# Reshaping a nanobody against a Lentzea DUF2442 protein

The starting nanobody lay along a helical surface of its target, a DUF2442 domain-containing protein from Lentzea albidocapillata. All structures and binding effects here were computed, and none was tested experimentally.

Target sequence: MTSAQETTNQPQQRRRIECKDALGRARTLEVFLNDEGRLCLSVPVGGSAQLDWFDVDVLSAYVDVLRRQMPGTGAW

Starting nanobody: QVQLVESGGGLVQPGGSLRLSCAASGISGDILLMGWYRQAPGKQRELVARSSPGGYTKYADSVKGRFTISRDNDKSTVYLQMNSLKPEDTAVYYCNIAYYDDSTGTYTDSWGQGTQVTVSS

Predicted structure:
């Protein structure tokens, strides 16, 4: 691994979605694939992300795009 | 290369209407989000309206009931119908498209160069 190049602005495939936390505060949910190819959700502090229908539609679209990149699609 | 071309801006009297268009070309992949932002002199750029992939919409409170966003997926074009225009709507309006680029495998945003809307008393 070349760790020096990873400290120089390597792009990350993180998608941000507006949401509210459990206290109703405006926050961000992030969606991404980690280095092992697993889909990850970064939720607000407190562990809750509340989405309206607009943001559900956005989340669905982001997940569909990332799913195409996950290991094992279409293979046994 | 992705290009976004805004049109339909101009000078209008208060209470008038304008329709903005933004045509996207050169996109290799899925268009996910389409929206309009505006920036008045000395102010930060602000969201005006967004359209989700399934056709849900969000609007800034200041334009609700007066502006309507729509999209034509076959033409890769987003529109903003602006009615009951007020002097405070004066700004440069920018379209924004968020898309998945099949050629790079990344999620990307593109911005238009902007179209001026001026509402003068």

Numbering is sequential along each chain, without an antibody scheme. The nanobody's CDR2 gathered around the target's Phe54 and Asp57, with salt bridges to nearby acids. CDR1 touched the target's Phe54, Val58, Tyr62 and Arg68, while CDR3 reached Arg15, Tyr62, Val65 and Gln69. Each step mutated the parent, meaning the best nanobody so far.

## 1. Position 53

The first step put lysine in place of Pro53, a CDR2 residue that grazed the target's Asp57 and Ala61. The mutation was predicted to stabilize the complex and was kept.

Lys53 only brushed Asp57, but the nanobody shifted: its Leu32 moved from the target's Tyr62 to Val58 and Ala61, and its Thr106 hydrogen-bonded to the target's Arg15. Removing proline's backbone constraint may have allowed this reseating.

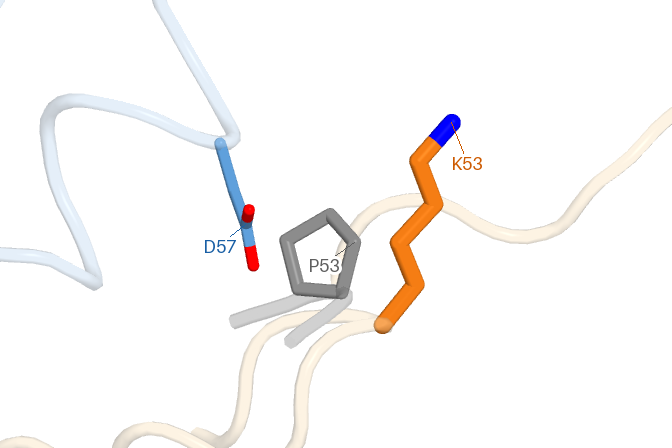
Lysine (orange) in place of Pro53 (gray) beside the target's Asp57 (blue), with the old binder superposed on the new pose. Dashes in these pictures mark polar contacts in a single prediction; a bond that most other predictions lack is treated as absent in the text.

## 2. Positions 50, 100, 106 and 109

Alanine went in place of Arg50, aspartate in place of Tyr100, lysine in place of Thr106 and leucine in place of Asp109. On the target, Arg50 had touched Phe54, Tyr100 had met Val65 and Arg68, and Thr106 had bonded to Arg15; Asp109 had no steady partner.

The calculation strongly disfavored this variant, which was dropped. It had no reliable pose. Lost packing and a lysine near the target's Arg15 were plausible, inseparable causes.

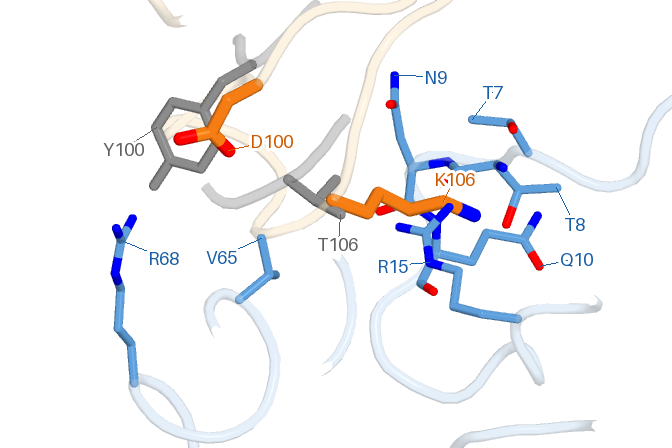
Asp100 and Lys106 overlaid on the parent's pose, near the target's Arg15, Val65 and Arg68.

## 3. Position 32

Asparagine was tried in place of Leu32, which rested against the target's Val58 and Ala61. Predicted binding was much weaker, and leucine stayed.

No dependable pose emerged. In this parent, the nonpolar contact probably helped seat CDR1, and a polar amide could not substitute.

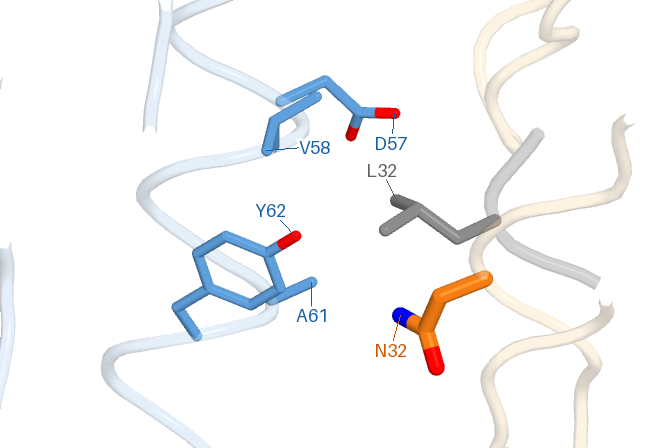
Asparagine in place of Leu32, near the target's Val58, Ala61 and Tyr62.

## 4. Positions 32, 52, 107 and 109

This step put isoleucine in place of Leu32, alanine in place of Ser52, glutamate in place of Tyr107 and serine in place of the unengaged Asp109. Leu32 lay against the target's Val58 and Ala61, Ser52 hydrogen-bonded to its Asp57, and Tyr107 covered its Ala61 and Val65.

The set was predicted to destabilize the complex severely and was discarded. The model could not place it with confidence; losing both a hydroxyl and an aromatic contact may have contributed.

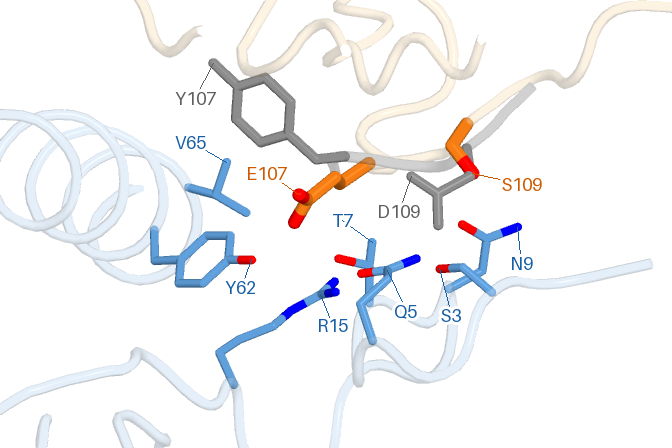
Glu107 and Ser109 overlaid on the parent's pose, near the target's Arg15, Tyr62 and Val65.

## 5. Position 107

Next came phenylalanine in place of Tyr107, the CDR3 ring against the target's Ala61 and Val65. This variant was predicted to bind more tightly and became the parent.

The pose shifted. Phe107 settled among the target's Gln12, Arg15, Tyr62, Val65 and Leu66, bonding backbone to backbone with Gln12, and the nanobody's Asp30 regained its starting salt bridge to the target's Arg68. Without a hydroxyl to satisfy, the ring could presumably be buried more easily.

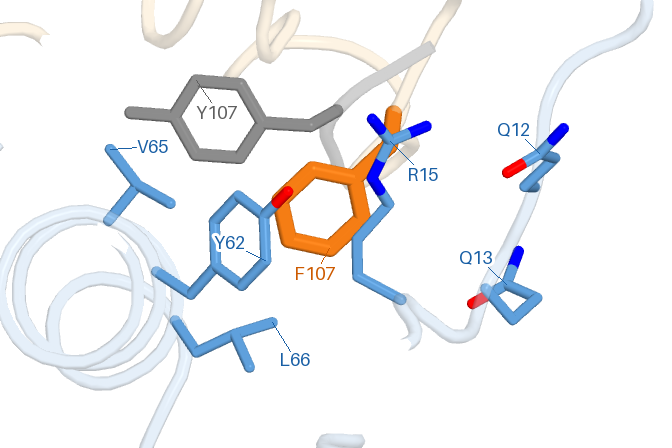
Phenylalanine in place of Tyr107 among the target's Gln12, Arg15, Tyr62, Val65 and Leu66, with the old binder superposed on the new pose.

## 6. Position 58

Arginine was put in place of Lys58, which touched the target's Phe54 and formed salt bridges with its Glu18, Asp52 and Asp55. Predicted binding hardly changed, so lysine remained.

Arg58 kept all of these partners except Glu18. Either positive side chain apparently suited the acidic cluster.

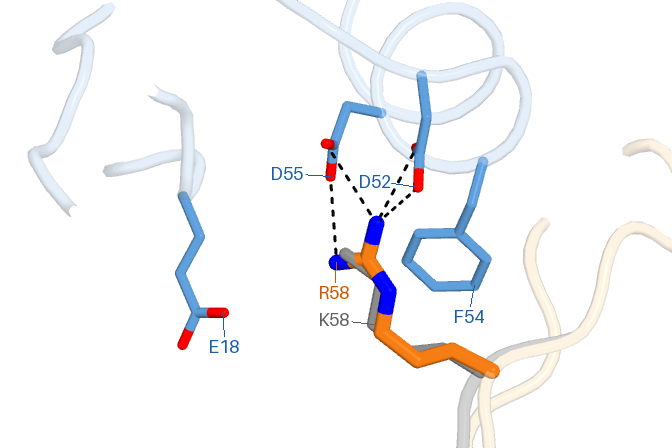
Arginine in place of Lys58, beside the target's Glu18, Asp52, Phe54 and Asp55.

## 7. Positions 52, 55, 57 and 100

The mutations were glycine in place of Ser52, glutamate in place of Gly55, phenylalanine in place of Thr57 and methionine in place of Tyr100. Ser52 bonded to the target's Asp57, Gly55 and Thr57 skimmed its Asp57 and Phe54 respectively, and Tyr100 covered its Val65, Leu66 and Gln69.

Much weaker binding was predicted, and the parent stood. No trustworthy pose was found. Replacing a hydrogen-bond donor and adding an acid near the target's Asp57 may both have hurt.

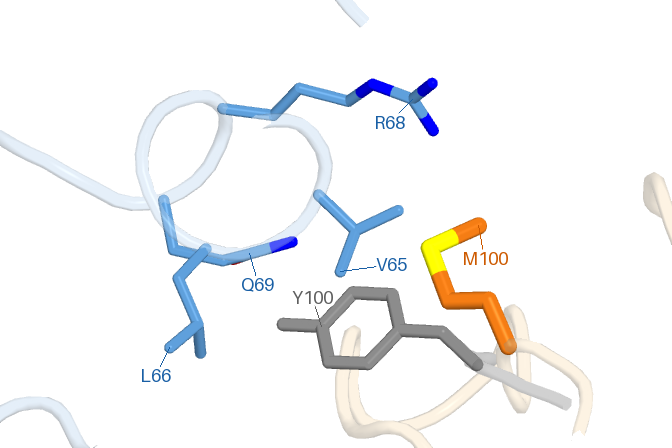
Methionine in place of Tyr100, overlaid on the parent's pose near the target's Val65, Leu66 and Gln69.

## 8. Position 106

Serine went in place of Thr106, which leaned on the target's Pro11. The calculation was essentially indifferent, and threonine stayed.

Ser106 still met Pro11, suggesting that the methyl group added little.

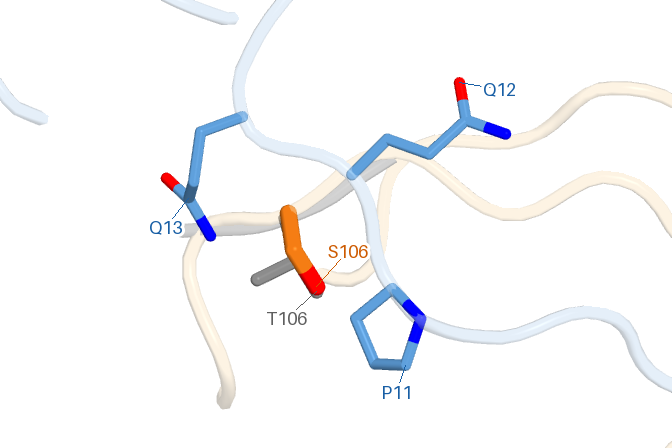
Serine in place of Thr106, beside the target's Pro11, Gln12 and Gln13.

## 9. Positions 32, 58, 98 and 108

This step combined asparagine in place of Leu32, arginine in place of Lys58, aspartate in place of Ala98 and glutamate in place of Thr108. On the target, Leu32 touched Tyr62 and Val65, Lys58 held the acidic cluster, Ala98 grazed Arg15, and Thr108 met Asn9.

The calculation favored the combination, and all four were carried forward.

Asp98 formed a salt bridge with the target's Arg15, which the nanobody's Asp109 gave up, and hydrogen-bonded to the target's Tyr62. Glu108 bonded to the target's Gln12 and, through its backbone, to Arg15. These polar contacts might explain the gain, though none was isolated. Arg58 kept the cluster. Asn32, disfavored in step 3, now lay against the target's Ala61 and Tyr62, so its effect seemed to depend on the pose and accompanying mutations.

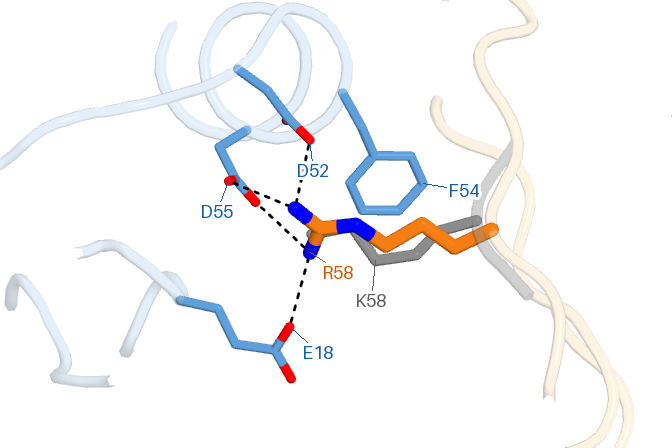
Arginine in place of Lys58, with the target's Glu18, Asp52, Phe54 and Asp55.

## 10. Positions 28, 33, 100 and 106

Isoleucine went in place of both Ser28 and Leu33, tryptophan in place of Tyr100 and serine in place of Thr106. Ser28 had no steady contact; Leu33 touched the target's Phe54 and Val58, Tyr100 its Val65 and Gln69, and Thr106 its Gln12.

Together they were predicted to stabilize the complex, giving a new parent.

Trp100 additionally reached the target's Leu66, and Asn32 bonded to the backbone of the target's Val58. Ile33 kept only Val58, Ser106 stayed on Gln12, and Ile28 remained unengaged. The larger ring was a plausible contributor, but was never tested alone.

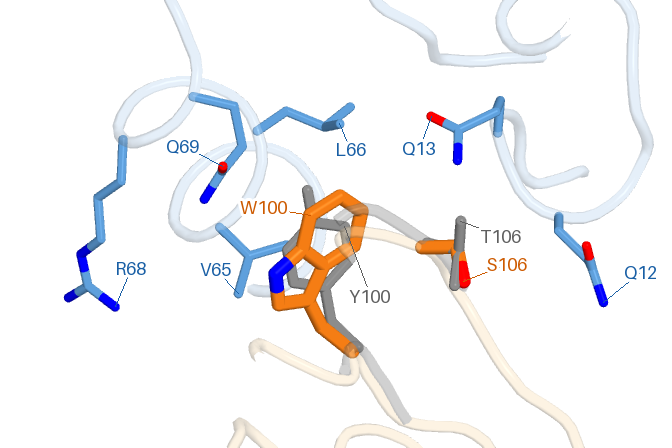
Trp100 and Ser106 with the target's Gln12, Val65, Leu66 and Gln69.

## 11. Position 105

Aspartate was tried in place of Gly105, whose backbone bonded to the target's Gln13. Predicted stability stayed about level, and glycine was retained.

Asp105 preserved that bond and touched the target's Gln69, apparently to little benefit.

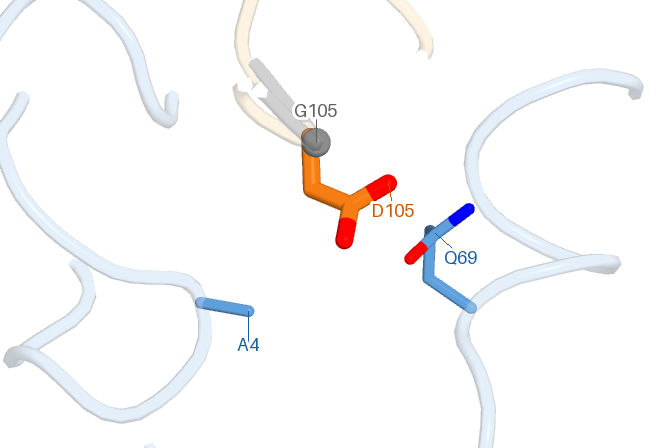
Aspartate in place of Gly105, with the target's Ala4 and Gln69.

## 12. Position 52

Alanine went in place of Ser52, which nestled against the target's Phe54 and Asp57 and hydrogen-bonded to the latter. The variant was predicted to bind more weakly and was set aside.

Ala52 kept the packing but lost the bond. The nanobody's Gly55 and Tyr56 backbones now bonded to Asp57, while its Lys53 let go. This rearrangement apparently did not make up for the hydroxyl.

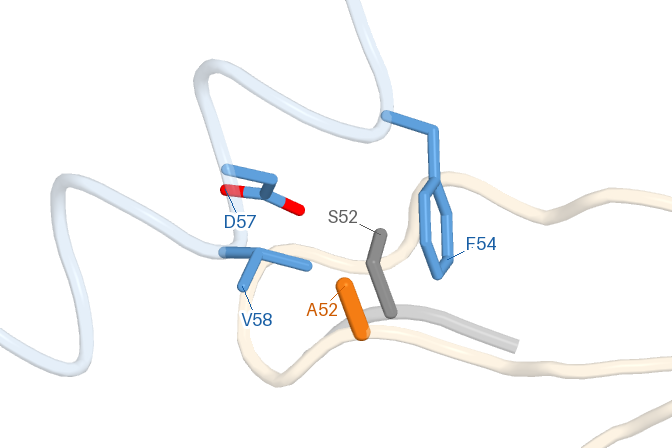
Alanine in place of Ser52, beside the target's Phe54, Asp57 and Val58.

## 13. Position 51

Valine was put in place of Ser51, at the fringe of the target's Phe54. The calculation showed no real preference, so serine stayed.

Val51 was equally peripheral, which probably explained the tolerance.

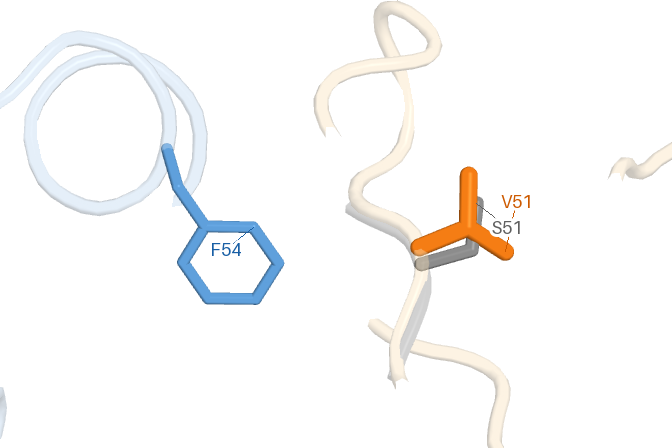
Valine in place of Ser51, near the target's Phe54.

## 14. Positions 32, 52, 106 and 107

This step put aspartate in place of Asn32, threonine in place of Ser52, asparagine in place of Ser106 and tyrosine in place of Phe107. On the target, Asn32 bonded to the Val58 backbone, Ser52 bonded to Asp57, Ser106 touched Gln12, and Phe107 lay between the Gln12–Arg15 stretch and the helix carrying Tyr62.

A large destabilization was predicted, and none was kept.

Tyr107 retained only Arg15 and Tyr62, losing the backbone bond to Gln12. Asp32 left the helix for the target's Arg15, Asn106 merely brushed Gln13, and Thr52 still bonded to Asp57. The result agreed with step 5's preference for phenylalanine, without isolating it.

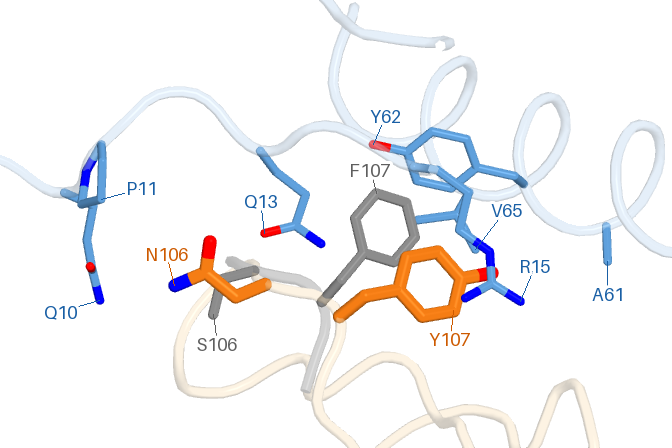
Tyr107 and Asn106 near the target's Gln13, Arg15, Tyr62 and Val65.

## 15. Position 58

Lysine returned in place of Arg58, which bridged the target's Glu18, Asp52 and Asp55. Predicted binding was much the same, and arginine stayed.

Lys58 made the same contacts, suggesting that arginine had contributed little to the gain in step 9.

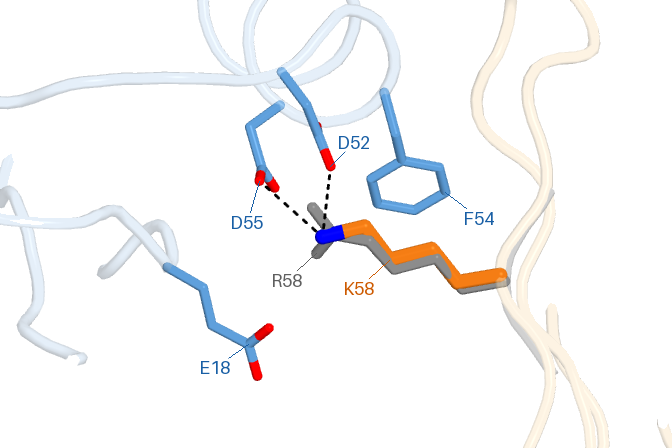
Lysine in place of Arg58, beside the target's Glu18, Asp52, Phe54 and Asp55.

## 16. Position 56

Arginine went in place of Tyr56, which lay across the target's Trp53, Phe54 and Asp57. The calculation disfavored it, leaving the parent unchanged.

Arg56 touched the same residues without forming a salt bridge, and the nanobody's Asn32 and Lys53 lost their hydrogen bonds to the target. A flat ring probably fitted this aromatic patch better than a flexible, charged chain.

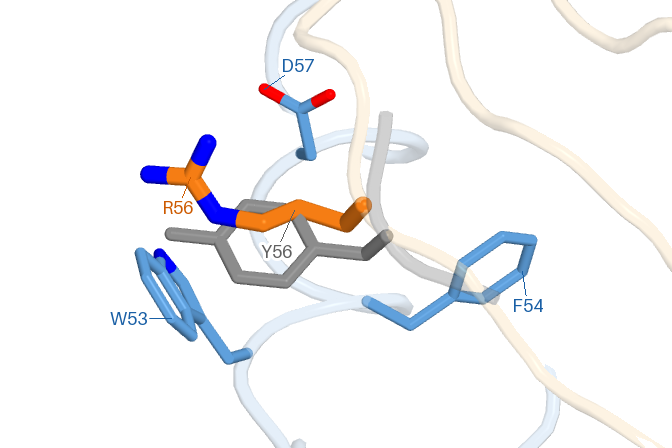
Arginine in place of Tyr56, against the target's Trp53, Phe54 and Asp57.

## 17. Positions 56, 58, 98 and 105

The mutations were glutamate in place of Tyr56, leucine in place of Arg58, tyrosine in place of Asp98 and asparagine in place of Gly105. These positions had engaged, respectively, the target's aromatic patch, its acidic cluster, its Arg15 and Tyr62, and its Gln13.

The variant was predicted to bind far more weakly and was dropped. Its placement was unresolved. Removing complementary charges while adding an acid near the target's Asp57 was a likely cause.

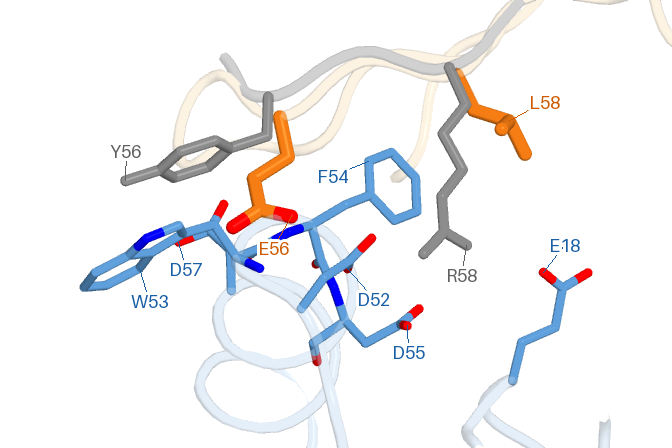
Leu58 and Glu56 overlaid on the parent's pose, near the target's Glu18, Asp52, Trp53, Phe54, Asp55 and Asp57.

## 18. Positions 51, 58, 98 and 107

Glycine went in place of Ser51, lysine in place of Arg58, tyrosine in place of Asp98 and valine in place of Phe107. Ser51 skimmed the target's Phe54, Arg58 held its acidic cluster, and Asp98 and Phe107 both engaged its Arg15 and Tyr62.

The calculation strongly disfavored the set, and the parent was retained.

The nanobody adopted a different pose. Val107 touched only the target's Asp64, while Tyr98 spread over its Ala61, Tyr62 and Val65, with a hydrogen bond to Arg15 replacing the salt bridge. Since lysine at 58 had been neutral and Gly51 remained peripheral, the CDR3 mutations were the likelier causes.

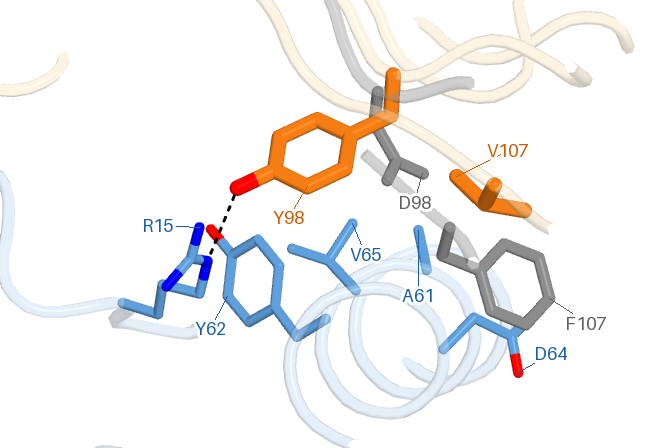
Val107 and Tyr98 near the target's Arg15, Tyr62, Asp64 and Val65, with the old binder superposed on the new pose.

## The final design and what the target wants

The best design came from step 10 and carried the mutations of steps 1, 5, 9 and 10. It was predicted to bind far more tightly than the start, with a moderately confident interface.

Final nanobody: QVQLVESGGGLVQPGGSLRLSCAASGIIGDINIMGWYRQAPGKQRELVARSSKGGYTRYADSVKGRFTISRDNDKSTVYLQMNSLKPEDTAVYYCNIDYWDDSTGSFEDSWGQGTQVTVSS

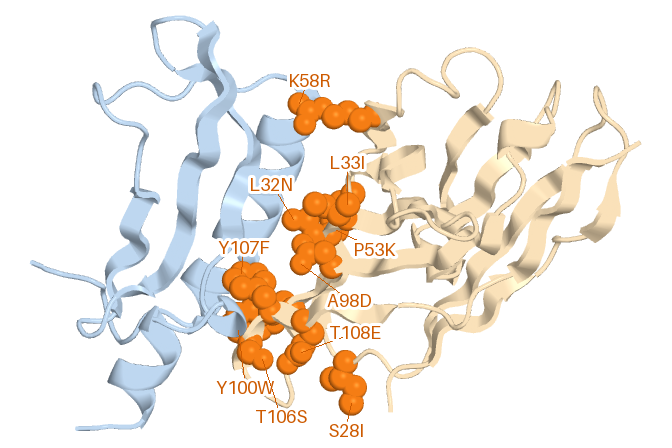
The final complex, with the target pale blue, the nanobody pale orange and the side chains that differ from the start as orange spheres.

In CDR3, the predictions favored phenylalanine at 107, set between the target's Gln12–Arg15 stretch and its Tyr62, Val65 and Leu66. Aspartate at 98, paired with the target's Arg15, and tryptophan at 100, over its Val65 and Leu66, belonged to favored combinations but lacked individual tests.

In CDR2, they favored lysine over proline at 53, a hydroxyl at 52 for the target's Asp57, and tyrosine at 56 against its Trp53 and Phe54. Lysine and arginine served equally at 58, facing the target's Glu18, Asp52 and Asp55. In CDR1, Asp30 paired with the target's Arg68, while the preference at 32 depended on context. Positions 51, 105 and 106 tolerated the single mutations tried, without predicted gain.

The predictions argued against removing the hydroxyl at 52, replacing the ring at 56, or restoring tyrosine at 107. Less directly, they warned against a small or charged side chain at 107, extra acids near the target's Asp57, and losing the complementary charges at 58 and 98.